Q: How can a small helical binder grip a site built mostly of strands, where aromatic and small nonpolar side chains lie among charged ones?

A: It has to cover the nonpolar surface while leaving charges with partners or water. Here the target is a glycosyltransferase from Bacilli. Every structure, gain, loss and neutral effect is a computational estimate, not a measurement.

Q: The target sequence is: MELKIGTLITLEPINSESMERFKCKVVEQKDGNIYIDYPVSTTTNKTSFLSRGSQFHASFIDEEKIAHAFKTEVLGRVKANIPMIMLSFPTDEEIYKIQRREFVRVLTPVDVAIRFKDEYYQFVTEDISAGGLAIILNQKVSFKANDEFDMTIALPFSNKDVKYIQTRASVIRIIERDDCVIAPLHFTDTDELDRQYLVRFCFERQLLIRKKETAF

The starting minibinder, our first parent, is: NVDVEELIANARDVLRKKKIPLSKETKYRLAEEAMKEAAKHVDVNSPAYKVQFPLVFYQLAKKYYEENQ

What does the binder edit His41Met do?

A: His41, in helix 2, rests against the target's Tyr120. Predicted binding is much weaker. The variant cannot be placed reliably, so a need for a ring here is only an inference.

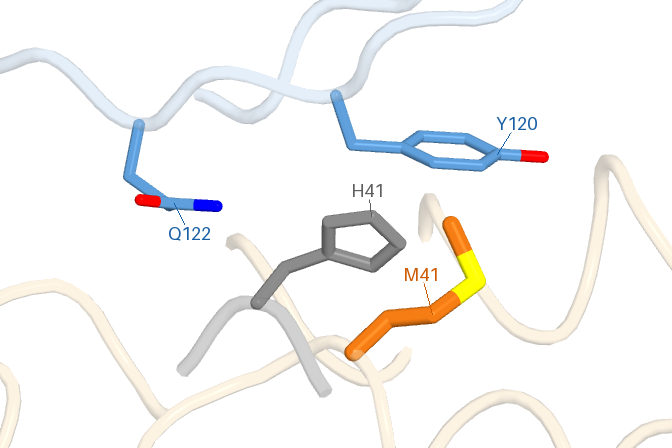
His41Met overlaid on the parent's pose near target Tyr120 and Gln122, with the old side chain gray, the new orange and target residues blue. Only one of the repeated predictions is pictured each time, with dashes for its possible hydrogen bonds; the text goes by what most predictions agree on, which may be fewer bonds.

Q: And Asn10Leu with Ala31Val?

A: Asn10, in helix 1, touches target Tyr164; Ala31, in helix 2, has no steady contact. The pair is computed to be favorable and joins the parent. Leu10 may suit the aromatic ring better, and binder Lys17 gains a hydrogen bond to Tyr164's backbone. Val31 stays off the target, but neither edit is tested alone.

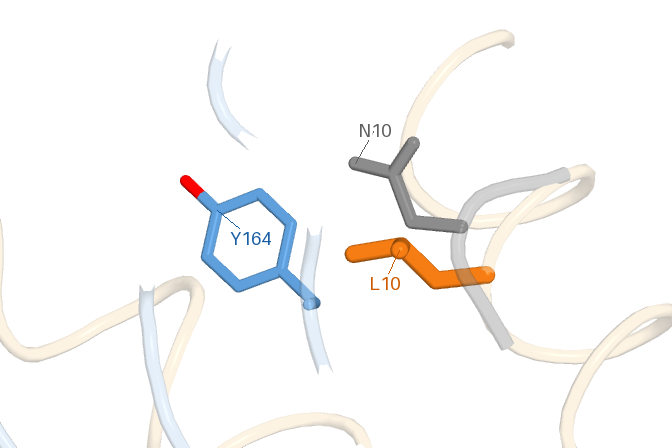
Asn10Leu beside target Tyr164, with the old binder overlaid on the new pose.

Q: What about Arg16Gln with Gln52Gly?

A: Arg16, in helix 1, forms a salt bridge with target Asp191. Gln52, in helix 3, contacts target Ala113, Tyr120 and Gln122 and hydrogen-bonds to Tyr121's backbone. This round is predicted to destabilize the complex greatly. The bridge disappears and glycine only grazes the surface; either loss could matter.

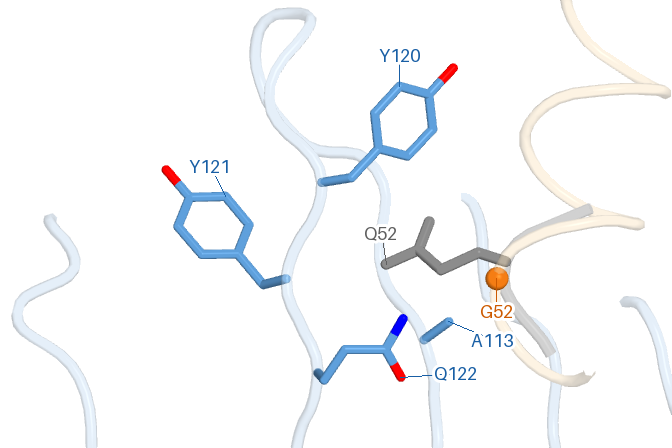
Gln52Gly with target Ala113, Tyr120, Tyr121 and Gln122.

Q: How does Pro54Tyr fare?

A: Pro54, in helix 3, touches target Thr152. Predicted binding is stronger, and the edit is kept. Tyr54 reaches target Tyr164 as well, and replacing proline may also steady the helix.

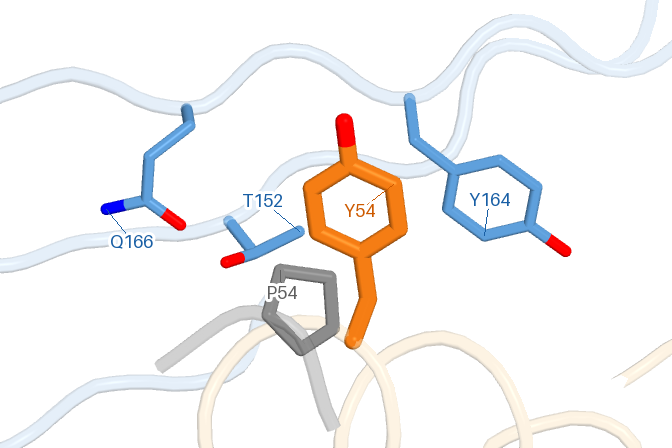
Pro54Tyr with target Thr152, Tyr164 and Gln166.

Q: What follows from His41Tyr with Tyr54Ile?

A: His41 meets target Tyr120, while Tyr54 spans target Thr152 and Tyr164. Predicted binding is about the same, so the parent stays. Both replacements keep those partners. Ile54 adds target Gln166 while binder Tyr58 loses it, and Lys17 loses its backbone bond, so effects may cancel.

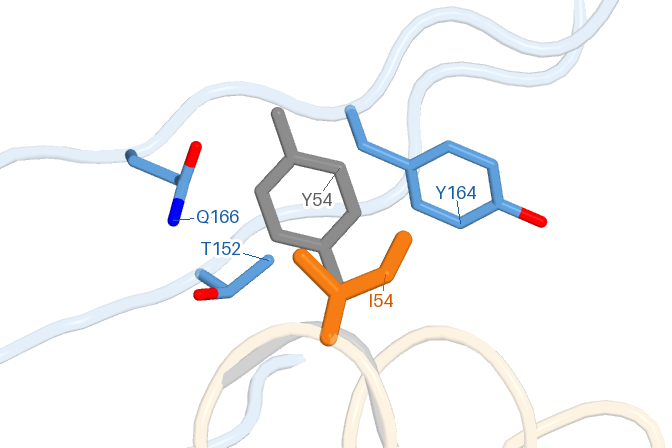
Tyr54Ile with target Thr152, Tyr164 and Gln166.

Q: And Val51Thr with Gln59Phe?

A: Both lie in helix 3. Val51 nestles among target residues 111–113, 152–154 and Tyr164; Gln59 hydrogen-bonds to target Arg115 and Asp150. The computed effect is neutral, and neither is kept. Thr51 touches less of the patch, and Phe59 leans on Arg115 without those bonds. The contacts don't explain this tolerance.

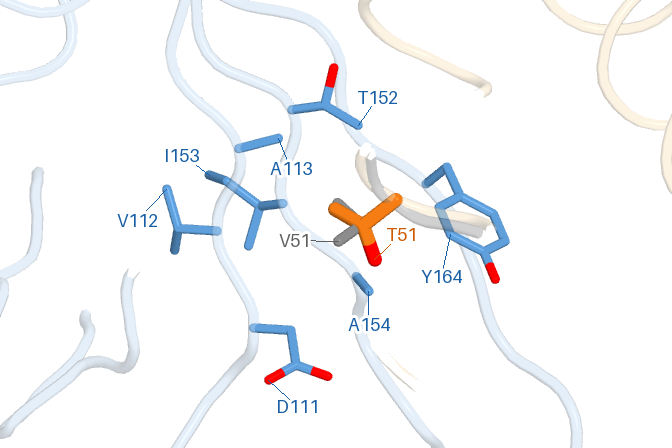
Val51Thr amid target Val112, Ala113, Thr152 and Ala154.

Q: What does Val51Trp do?

A: Valine occupies that same patch around target Ala113 and Thr152. Replacing it is computed to be unfavorable. The binder adopts a different pose, with Trp51 over target Arg115, Tyr120 and Asp150, suggesting that the indole cannot fit where valine or the similarly sized threonine can.

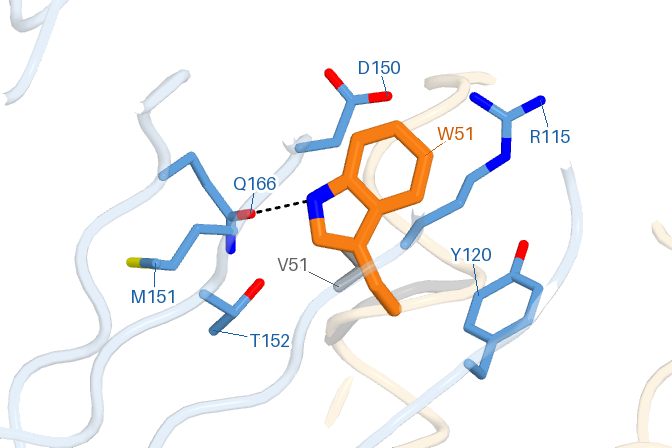
Val51Trp near target Arg115, Tyr120 and Asp150, with the old binder overlaid on the new pose.

Q: And Tyr54Thr?

A: Tyr54 lies against target Thr152 and Tyr164. Predicted binding is weaker, although threonine keeps both partners. Being smaller than tyrosine and more polar than isoleucine, it may cover them less well.

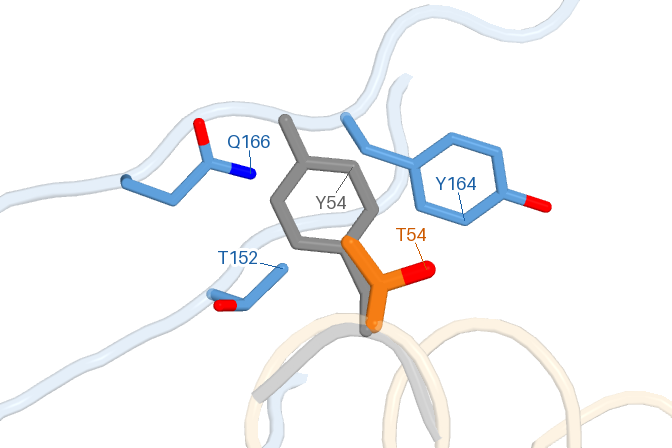
Tyr54Thr with target Thr152, Tyr164 and Gln166.

Q: How about Leu10Trp with Ala48Leu?

A: Leu10 touches target Tyr164, and Ala48, in helix 3, touches target Gln122. The round is computed to be highly unfavorable. The pose shifts, taking Trp10 to target Tyr120 and Leu48 to target Asp150. Added bulk at either position may prevent the original fit.

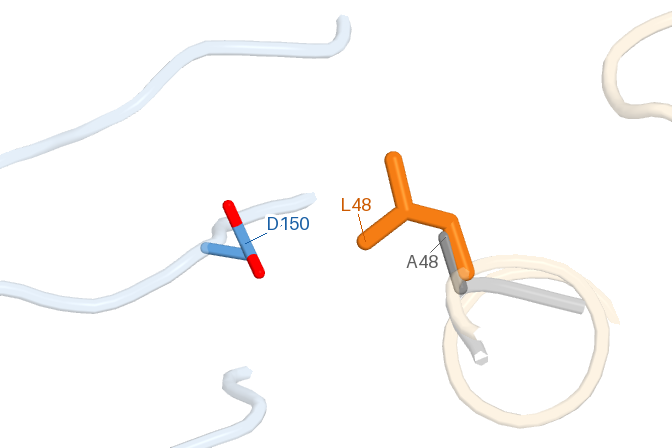
Ala48Leu near target Asp150, with the old binder overlaid on the new pose.

Q: What happens with His41Tyr and Leu55Val?

A: His41 contacts target Tyr120; Leu55, in helix 3, contacts target Ala113, Ile114, Arg115, Tyr120 and Asp150. Predicted binding is far weaker. Tyr41 keeps its partner, but Val55 loses Ile114, Arg115 and Asp150. The shorter valine is the likelier cause, since Tyr41 also appears in a neutral round.

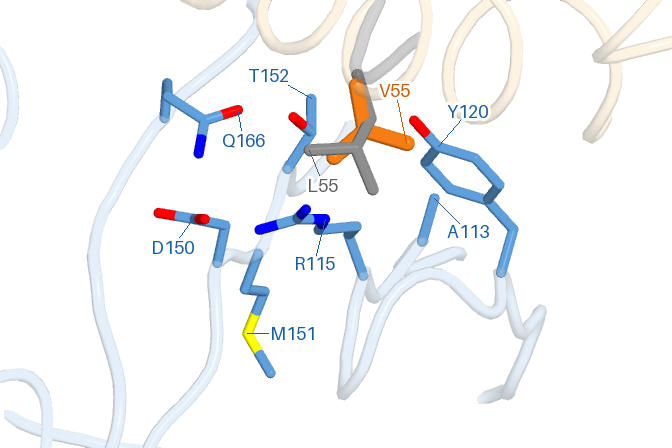
Leu55Val with target Ala113, Arg115, Tyr120, Asp150 and Thr152.

Q: And Gln52Met with Gln59Ser?

A: In this parent, Gln52 only brushes target Ala113 and residues 120–122, while Gln59 bonds to target Arg115 and Asp150. The pair is predicted to stabilize the complex, and both carry forward. Met52 settles onto the surface glutamine skims; Ser59 gives up the bonds and touches target Tyr120. Better nonpolar packing is plausible, though the edits aren't separated.

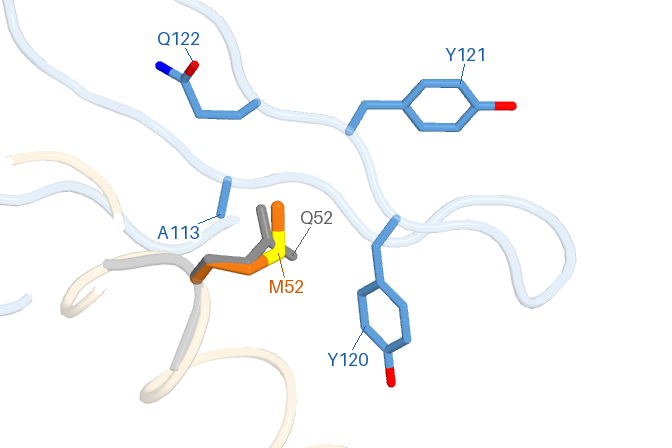
Gln52Met with target Ala113, Tyr120, Tyr121 and Gln122.

Q: What does Leu55Trp do?

A: Leu55 sits among target residues 113–115, Tyr120 and Asp150. The edit is computed to be very unfavorable. Tryptophan keeps those neighbors and adds target Thr152, so its contacts alone don't explain this; crowding might.

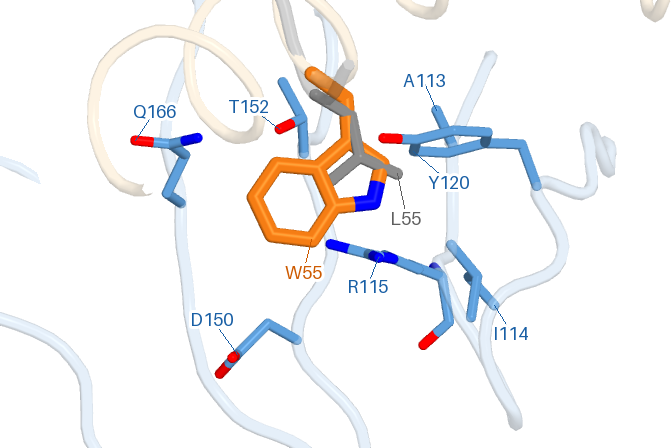
Leu55Trp with target Ala113, Arg115, Tyr120, Asp150 and Thr152.

Q: And Ser59Ile?

A: Ser59 touches target Tyr120. Predicted binding hardly changes, and serine stays. Isoleucine meets target Arg115 and Asp150 instead, apparently an even trade.

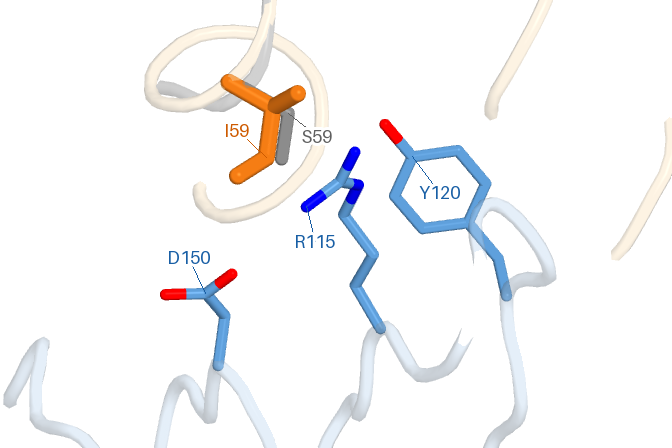
Ser59Ile with target Arg115, Tyr120 and Asp150.

Q: What about Leu55Trp with Tyr58Leu?

A: Leu55 occupies its site by target Ala113 and Tyr120, and Tyr58, a helical turn along, meets target Gln166. Together the edits are predicted to destabilize the complex severely. Both positions keep their partners, but tryptophan alone is already costly, and the smaller Leu58 evidently offers no rescue.

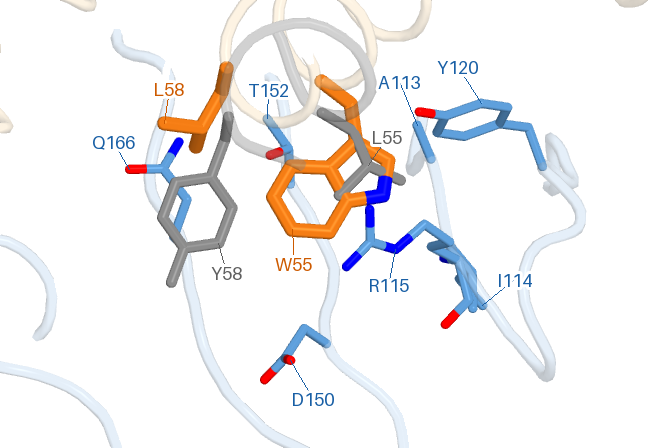
Leu55Trp and Tyr58Leu with target Ala113, Arg115, Tyr120 and Gln166.

Q: And Lys50Leu with Tyr58Leu?

A: Lys50, in helix 3, lies along target Tyr164, and Tyr58 against target Gln166. Predicted binding is weaker. The leucines retain those contacts, while binder Lys18's hydrogen bond moves from Gln166's backbone to its side chain. This edge may prefer polar-tipped residues, but neither edit can be singled out.

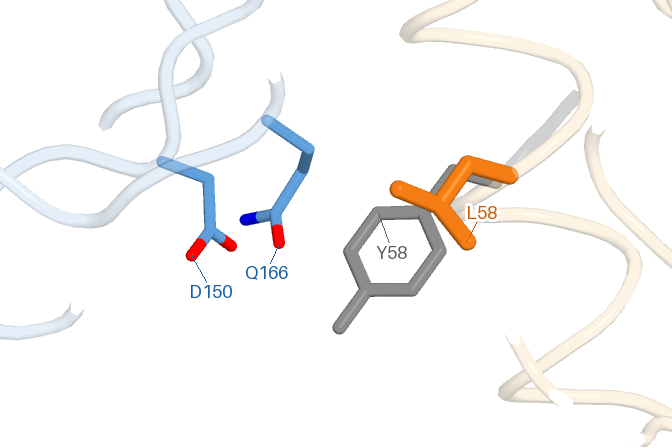
Tyr58Leu with target Asp150 and Gln166.

Q: How do Leu10Lys and Lys17His fare?

A: Leu10 touches target Tyr164; Lys17, also in helix 1, bonds to that residue's backbone and pairs with target Asp194. The round is computed to be strongly unfavorable. Lys10 merely grazes target Val162, and His17 turns to target Asp191 and Leu193. Either edit could loosen this helix's hold.

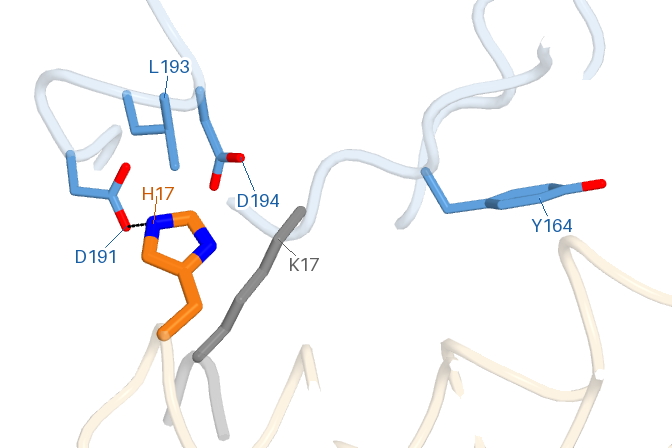
Lys17His with target Tyr164, Asp191, Leu193 and Asp194.

Q: Which design comes out best?

A: The one carrying Asn10Leu, Ala31Val, Gln52Met, Pro54Tyr and Gln59Ser. Its predicted binding is far stronger than the start's, and its interface is confidently modelled.

Its sequence is: NVDVEELIALARDVLRKKKIPLSKETKYRLVEEAMKEAAKHVDVNSPAYKVMFYLVFYSLAKKYYEENQ

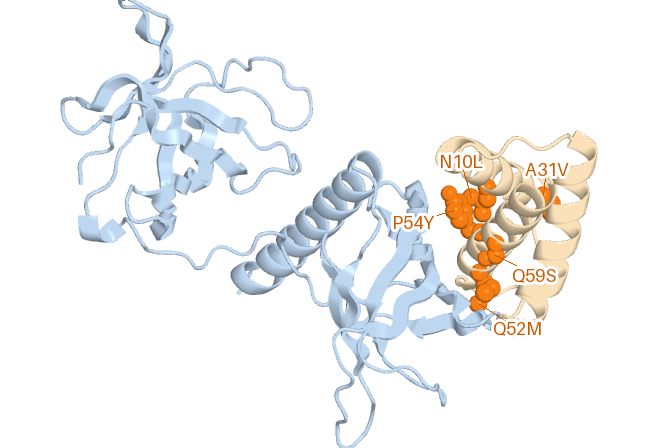
The final complex, with the target pale blue, the binder pale orange and side chains that differ from the start as orange spheres.

Q: So what does this target want from a binder?

A: The predictions favor helix 3 laying moderately sized nonpolar side chains across the strands: Val51 by target Ala113 and Thr152, with Met52 and Leu55 by target Ala113 and Tyr120. At binder position 54 they favor tyrosine, or perhaps isoleucine, over proline or threonine.

Around that core, the favored design sets Leu10 against target Tyr164, a positive Lys17 by target Asp194, and a ring at position 41 beside target Tyr120. Lys50 and Tyr58 seem worth keeping, though the evidence comes from paired edits, while position 59 is permissive. The predictions argue against tryptophan at 51 or 55 and methionine at 41, and, less certainly, against valine at 55, glycine at 52 and extra bulk at 10 or 48.